Scientist: The target is the RsbT co-antagonist protein RsbRD N-terminal domain-containing protein from Sphingobacterium, possibly just one domain of it. The binder is a 70-residue helical minibinder.

Target sequence: MGLSFKKDVLMNWIEEIGKFLRIWTEGHDAFTEPTDPAVFEDAYEKFFEKSRTYFLNLSENELSAYLKTDLQIQQLHPLALTLLFDGLNATDGNQENLLRKAKFILNLAMAETASFAFQDYQYLAMIDNKLKSL

Starting binder: DKELNFLRRFFTKEESAGAFRQLIEVVKEFIEEERAKGDSEEVQANIEEGEETLEELEENLEIVEEEIAQ

The predicted pose of the binder on its target:
């Protein structure tokens, strides 16, 4: 009796975080001004039930463990993009940390799917070239 | 494309050029790997799509490089 309910909850979660992420991926949103830091803090709490500080403080080994034990595979890519957009908007000195974590998760998600996704290489190229200039 | 507009929103022209150069290499490697697989219709379609993508990337890089040179 439980798996049908879990499937519906995950699909709703994917739909809702997708709406949030399309703010940046579509380029037509109201966030043309400096983004309120609360936007990403609220997203981490709403979608991952963790603070932004929780993610900022994870070591690479701790991040890997969190991804493996706490998340479904379908949640990896949305988390990576949340960290990416947070990092691109960041003015608080956390840009490098956020972008490196986004890159780590993207590489893991791409390895887990074993399929070629050109958009993910676009995100990696963005991250790499932003990090180079920091 | 929307991904390219995203680049212009958050990136300097130099960062964008770097991203285009990196993607050009990724697509070239993809095409080479596909060519090594043989002659199936699927492989040829992937190569053609890759070549179209490569052409677009090279055009965008040229535009950005001209803007940098100003």
């Amino acid at each position: 009796m439980g798996l049908s309910f879990k499937k519906d909850v995950l699909m709703n979660w994917i739909e809702e975080i997708g709406k949030f992420l399309r703010i940046w991926t579509e380029g037509h949103d109201a966030f043309t001004e400096p983004t309120d830091p609360a936007v990403f803090e609220d997203a981490y709490e709403k979608f991952f039930e963790k603070s932004r500080t929780y993610f900022l403080n994870l070591s690479e080994n701790e991040l890997s463990a969190y991804l493996k034990t706490d998340l479904q595979i379908q949640q990896l890519h949305p988390l990576a993009l949340t960290l990416l957009f947070d990092g691109l908007n960041a003015t608080d000195g956390n840009q490098e940390n956020l972008l490196r974590k986004a890159k780590f998760i993207l590489n893991l998600a791409m390895a887990e799917t074993a399929s070629f996704a050109f958009q993910d290489y676009q995100y990696l190229a963005m991250i790499d070239n932003k990090l180079k200039s920091l | 494309d929307k991904e390219l507009n995203f680049l212009r929103r958050f990136f300097t022209k130099e960062e964008s050029a770097g991203a285009f150069r990196q993607l050009i290499e990724v697509v070239k490697e993809f095409i080479e790997e596909e060519r090594a697989k043989g002659d199936s219709e699927e492989v040829q379609a992937n190569i053609e799509e890759g070549e179209e993508t490569l052409e677009e990337l090279e055009e965008n890089l040229e535009i950005v490089e001209e803007e940098i040179a100003q």

What is the site like?

Colleague: It is mostly helical, with hydrophobic residues such as Phe85, Phe118 and Met126 and a polar stretch including Asp128, Asn129 and Lys130. All the structures and binding outcomes here are model predictions, not measurements. Each candidate is built on the reference, the top design at that point, and compared with it.

Scientist: The first candidate combines R9L, E15Y and A19M. Binder Arg9 grazes the target around Trp24, Glu15 forms a salt bridge with target Lys130 and a hydrogen bond with Ser133, and Ala19 rests against Ala125. What happens?

Colleague: It is predicted to bind far worse, with no reliable placement on the target. Tyrosine cannot form that salt bridge, and methionine may crowd Ala125, but neither explanation is tested alone.

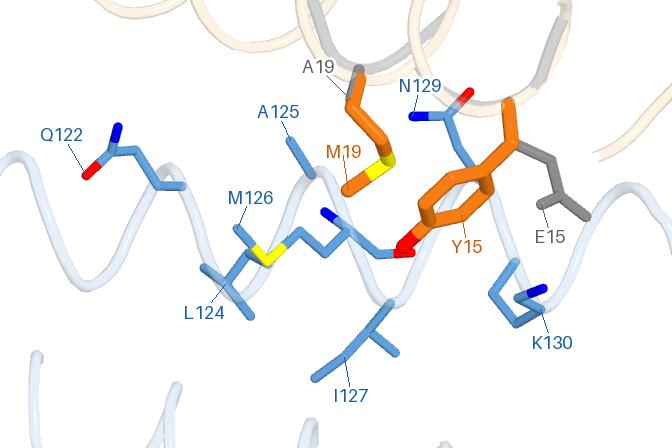
E15Y and A19M are overlaid on the starting pose near target Ala125 and Lys130, with old side chains gray, new ones orange and target residues blue. Dashes in these pictures mark polar contacts in a single prediction; the discussion ignores those that don't recur across predictions.

Scientist: What about E15D, Q22F and L23Y? Besides Glu15, these replace binder Gln22, which hydrogen-bonds to target Asp128 and Asn129, and Leu23, which sits among Phe118, Tyr121, Gln122 and Ala125.

Colleague: Predicted affinity is much lower, and again the binding position is uncertain. Phenylalanine cannot make glutamine's hydrogen bonds, and tyrosine may be too bulky for leucine's space. The starting design remains the reference.

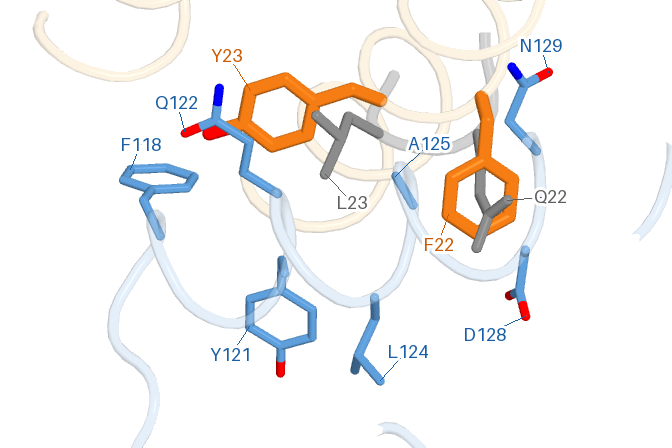
L23Y and Q22F are shown near target Phe118, Tyr121, Asp128 and Asn129.

Scientist: Binder Val26, in the second helix, lies against target Phe116 and Tyr121. How does V26A fare?

Colleague: It is expected to hurt. Alanine keeps no lasting contact with the target, so valine's extra methyl groups probably supply useful hydrophobic packing against those rings.

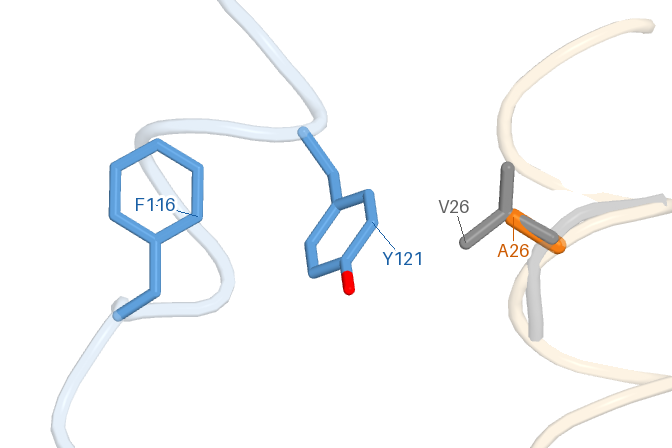
V26A is shown beside target Phe116 and Tyr121.

Scientist: And E34Q? Binder Glu34, further along that helix, makes no persistent target contact.

Colleague: It ranks higher and becomes the reference. Gln34 also stays off the target, but the binder's first helix adjusts. Leu4 gains target Gln122, Leu7 gains Phe85, Phe6 trades Phe85 and Met126 for Thr25, and Phe10 loses Asn89. Removing a negative charge might matter, though the contacts don't explain the improvement.

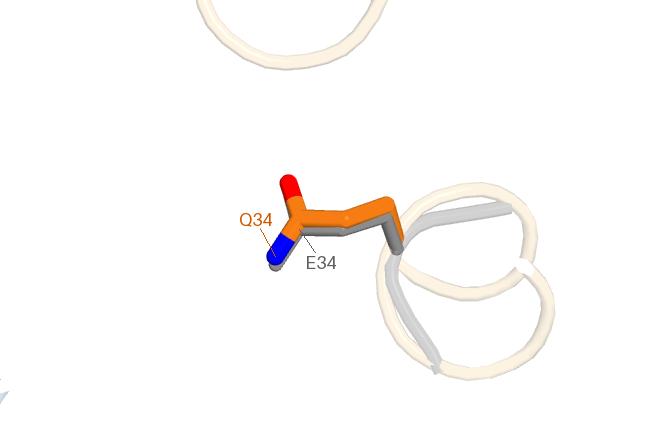
E34Q is shown with no target residue close enough to draw.

Scientist: Next come E3L, F11L and T53R. Binder Glu3 now touches target Thr25. Phe11, in a loop, meets Leu88, Met126 and Lys130, while Thr53, in the third helix, meets Phe118.

Colleague: This candidate is predicted to bind better, so all three mutations enter the reference. The pose shifts. Leu3 reaches target Phe118 and Gln122, Leu11 keeps Met126 and Lys130, and Arg53 keeps Phe118. Binder Phe6 leaves Trp24 and gains Phe85, Tyr123 and Met126, while Leu4 loses Gln122 and Leu7 loses Phe85. Leucine plausibly suits an aromatic neighbor better than glutamate would, but the credit belongs to the set.

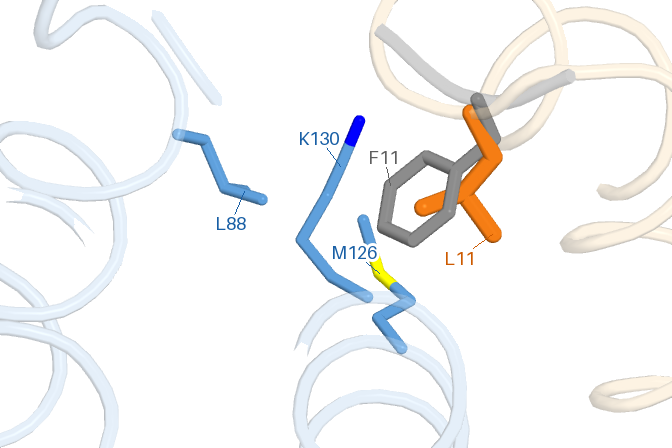
F11L is shown with target Leu88, Met126 and Lys130.

Scientist: What does L3M do, given that binder Leu3 touches target Phe118 and Gln122?

Colleague: Predicted affinity is about the same, and leucine stays. Methionine retains only Phe118, suggesting that either hydrophobic side chain serves and the Gln122 contact is dispensable.

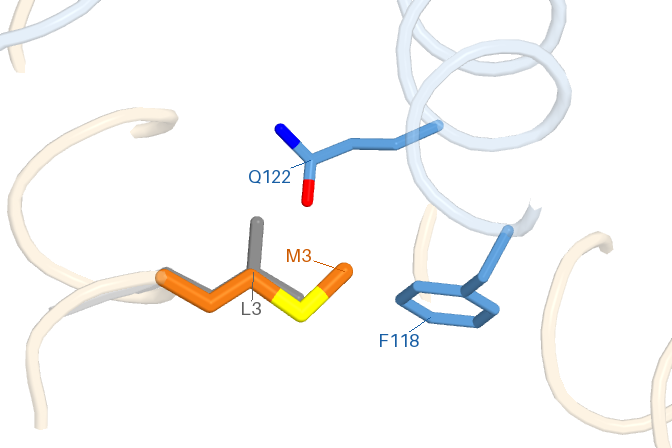
L3M is shown beside target Phe118 and Gln122.

Scientist: Consider E15D, V26I and R53V. Binder Glu15 engages target Asn129, Lys130 and Ser133, Val26 touches Phe116 and Tyr121, and Arg53 touches Phe118.

Colleague: The combination underperforms badly in silico. Asp15 keeps Asn129 and the Ser133 hydrogen bond but loses the Lys130 salt bridge. Ile26 loses Phe116, Val53 still meets Phe118, and binder Phe10 loses its backbone hydrogen bond to Lys130. Aspartate may have the charge without the reach, though the other mutations could contribute.

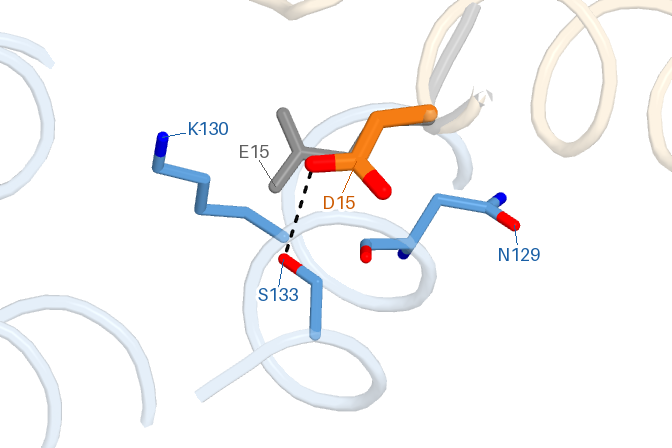
E15D is shown with target Asn129, Lys130 and Ser133.

Scientist: How about F10Y, E32A and R53E? Binder Phe10 nestles against target Phe85, Leu88 and Met126, Glu32 is off the interface, and Arg53 meets Phe118.

Colleague: It ranks level with the reference, which stands. Tyr10 keeps phenylalanine's contacts and adds a hydrogen bond to the backbone of target Trp24. Ala32 remains uninvolved. Glu53 still touches Phe118 despite the reversed charge, so a particular charge there seems unnecessary.

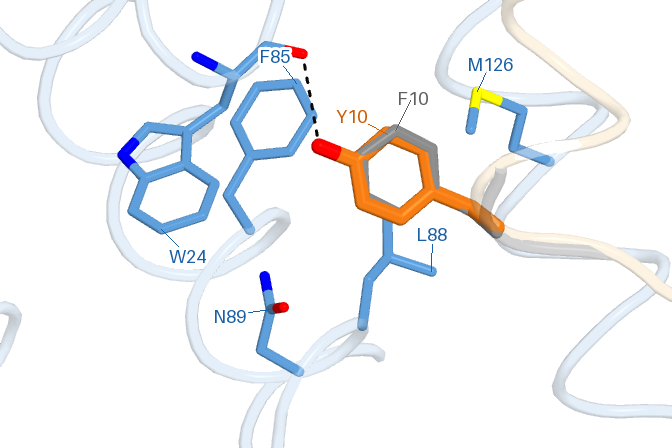
F10Y is shown among target Trp24, Phe85, Leu88 and Met126.

Scientist: Binder Leu7 leans on target Met126. What comes of L7V?

Colleague: It is expected to make little difference and isn't kept. Valine still reaches Met126, and the backbone of binder Gly18 gains a hydrogen bond to target Asn129. A smaller hydrophobic residue appears sufficient.

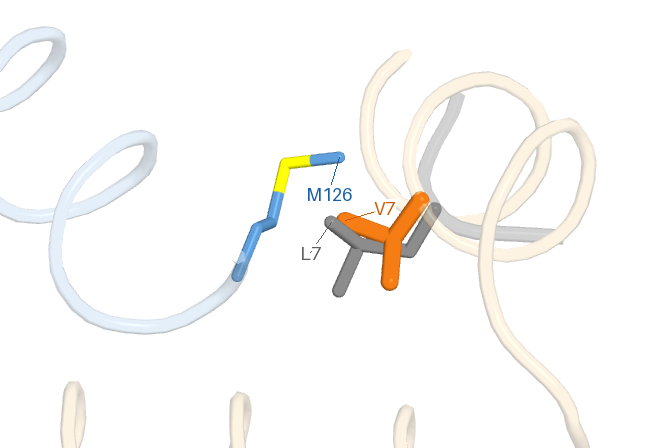
L7V is shown next to target Met126.

Scientist: And L7M, replacing that same leucine against target Met126?

Colleague: Predicted binding is essentially unchanged, so Leu7 remains. Methionine preserves the contact. This position probably accepts several nonpolar shapes without needing an exact fit.

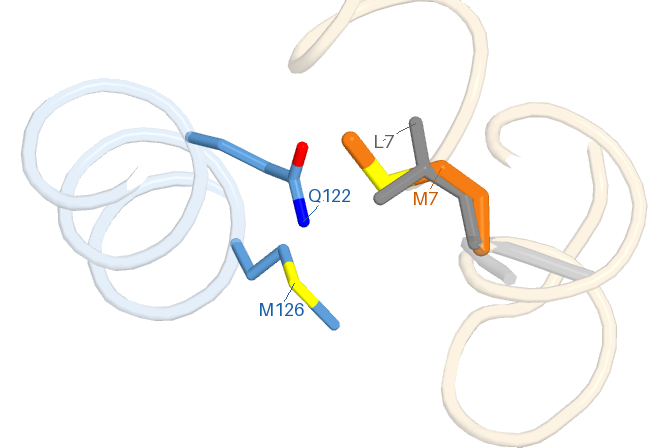
L7M is shown near target Gln122 and Met126.

Scientist: Now F10Y comes with D39N and E58Q. Binder Phe10 occupies the target's Phe85, Leu88 and Met126 patch, while Asp39 in a loop and Glu58 in the third helix have no regular partners on the target.

Colleague: The candidate performs on a par with the reference in silico and is set aside. Tyr10 again bonds to the target's Trp24 backbone, and the new amides stay off the interface. Removing negative charge does not seem to be a general route to improvement.

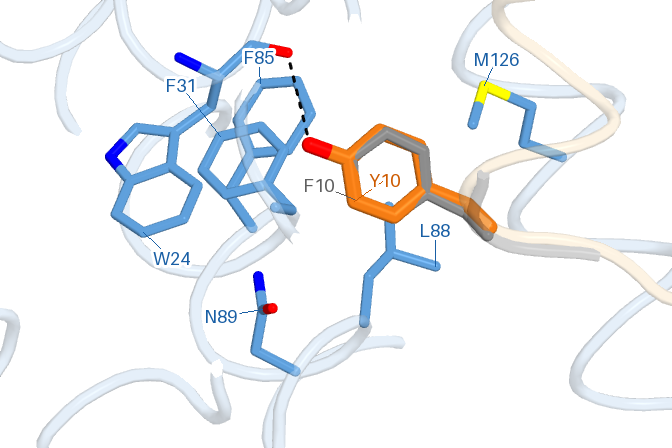
F10Y is shown with target Trp24, Phe31, Phe85, Leu88 and Met126.

Scientist: What about D1S, F10Y and F30Y? Binder Asp1 is free of the target, Phe10 sits in that same patch, and Phe30 touches target Phe116.

Colleague: Again the ranking hardly moves, and the reference holds. Ser1 stays free, and Tyr30 keeps Phe116. Tyr10 bonds to the Trp24 backbone, but binder Arg9 loses its own bond to that backbone, so one may simply offset the other.

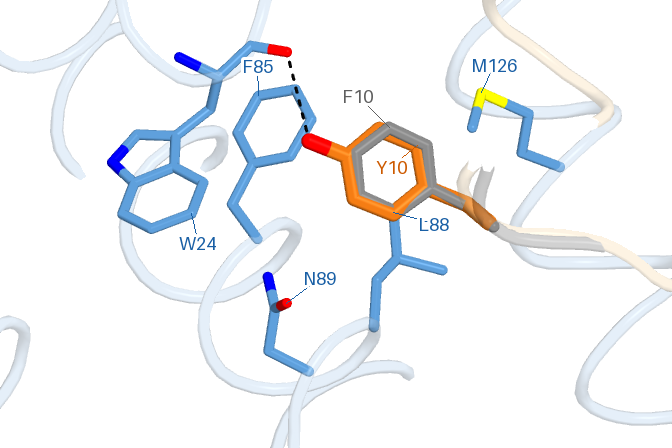
F10Y is shown near target Trp24, Phe85, Leu88 and Asn89.

Scientist: Take L7M, S16M and F30Y together. Binder Leu7 meets target Met126, Ser16 has no stable contact, and Phe30 meets Phe116.

Colleague: They are expected neither to help nor to hurt, and none is adopted. Met7 and Tyr30 keep the same partners, while Met16 finds none. Its added hydrophobic surface presumably offers little without reaching the target.

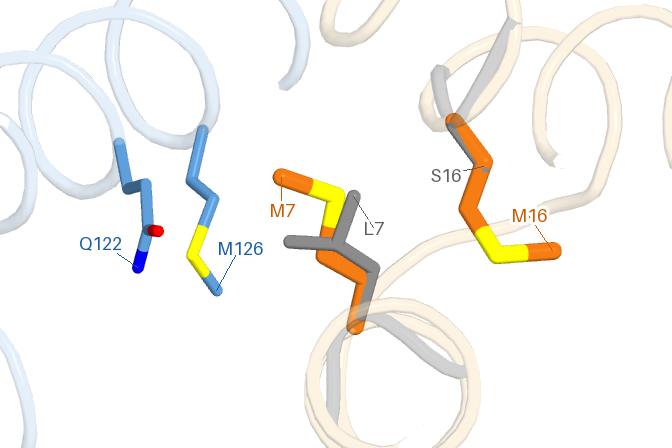
L7M and S16M are shown with target Gln122 and Met126.

Scientist: Binder Leu11 lies against target Met126 and Lys130. What does L11W do?

Colleague: It is predicted to bind much worse, and no dependable pose emerges. Both phenylalanine and leucine have been accommodated here, so tryptophan's larger double ring probably exceeds the available room.

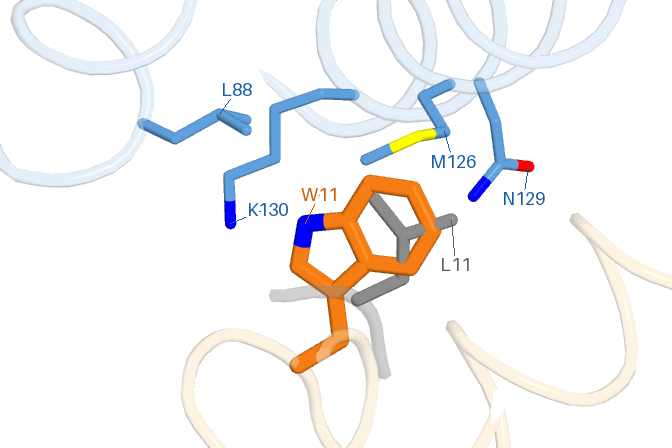
L11W is shown with target Leu88, Met126, Asn129 and Lys130.

Scientist: And R9P, L11I and A19M? Binder Arg9 bonds to the target's Trp24 backbone and touches His28, Leu11 meets Met126 and Lys130, and Ala19 meets Ala125.

Colleague: This ranks far lower. Pro9 loses hold of the target, Ile11 only brushes its partners, and Met19 spreads across Ala125, Met126 and Asn129. Binder Phe10 loses Phe85 and Met126, while Phe6 trades Tyr123 for Trp24 and Phe31. Proline may distort the first helix, or methionine may wedge the surfaces apart, but their effects can't be separated from isoleucine's.

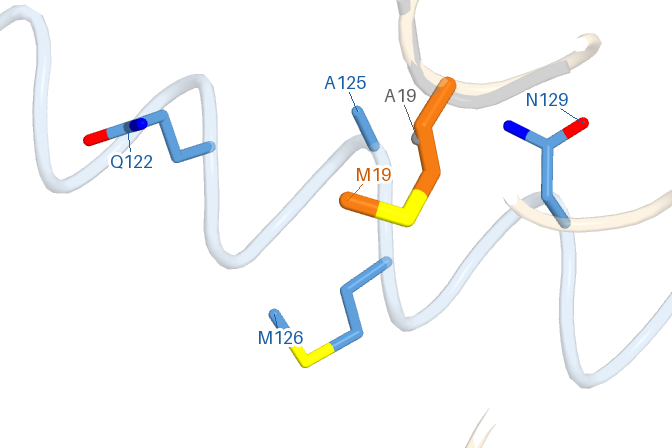
A19M is shown with target Gln122, Ala125, Met126 and Asn129.

Scientist: How do F10L, E15Q and F30H fare? Binder Phe10 contacts target Phe85, Leu88 and Met126, Glu15 pairs with Lys130, and Phe30 touches Phe116.

Colleague: Predicted affinity is lower. Leu10 keeps Met126 and gains Phe31 but loses Phe85 and Leu88. Gln15 retains the Ser133 hydrogen bond without the salt bridge, His30 keeps Phe116, and binder Arg9 loses its bond to Trp24. Reduced aromatic packing and the missing charge pair are both plausible causes.

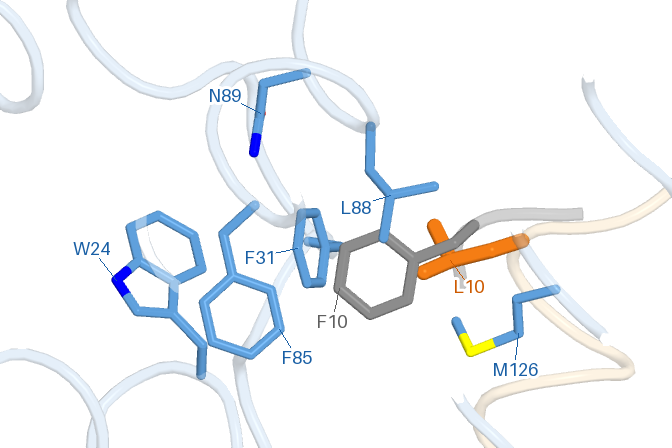
F10L is shown among target Phe31, Phe85, Leu88 and Met126.

Scientist: What about F6L? Binder Phe6 touches target Thr25, Phe85, Tyr123 and Met126.

Colleague: It ranks about the same and isn't retained. Leu6 keeps only Met126, and binder Leu11 loses Lys130. Meanwhile binder Arg9 gains contact with target Trp24 and a hydrogen bond to the Ile23 backbone, which may compensate.

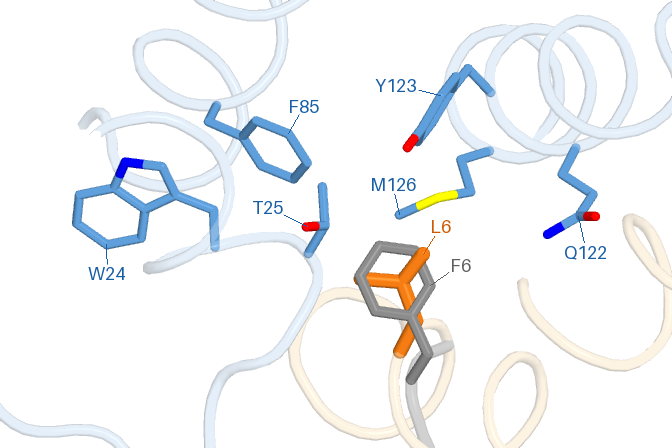
F6L is shown with target Thr25, Phe85, Tyr123 and Met126.

Scientist: Which design comes out on top?

Colleague: The one carrying E3L, F11L, E34Q and T53R. It is predicted to bind far better than the starting design, with a confidently modelled interface.

Final binder: DKLLNFLRRFLTKEESAGAFRQLIEVVKEFIEEQRAKGDSEEVQANIEEGEERLEELEENLEIVEEEIAQ

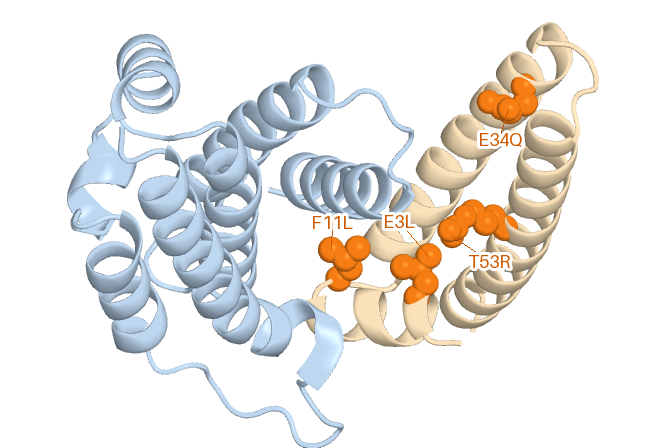
The final complex shows the target in pale blue and the binder in pale orange, with side chains that differ from the start as orange spheres.

Scientist: So what does this target want from a binder?

Colleague: The predictions favor hydrophobic coverage with well-placed polar partners. Binder Phe6, Leu7, Phe10 and Leu11 surround target Met126, with Phe10 also reaching Phe85 and Leu88. Positions 6 and 7 tolerate other nonpolar residues, and position 10 accepts phenylalanine or tyrosine. Binder Leu3, Leu23, Val26, Val27, Phe30 and Leu57 cover the target's Phe116, Phe118 and Tyr121 region, where position 53 seems less selective. Glutamine outranks glutamate at position 34, for unclear reasons.

On the polar side, the favored design has binder Glu15 paired with target Lys130, Gln22 bonded to Asp128 and Asn129, and Arg9 bonded to the Trp24 backbone. The clearest changes to avoid are tryptophan at binder position 11 and alanine at 26. Replacing Glu15, enlarging Ala19, putting aromatics at 22 and 23, or placing proline at 9 also looks unfavorable, though that evidence comes only from combined mutations.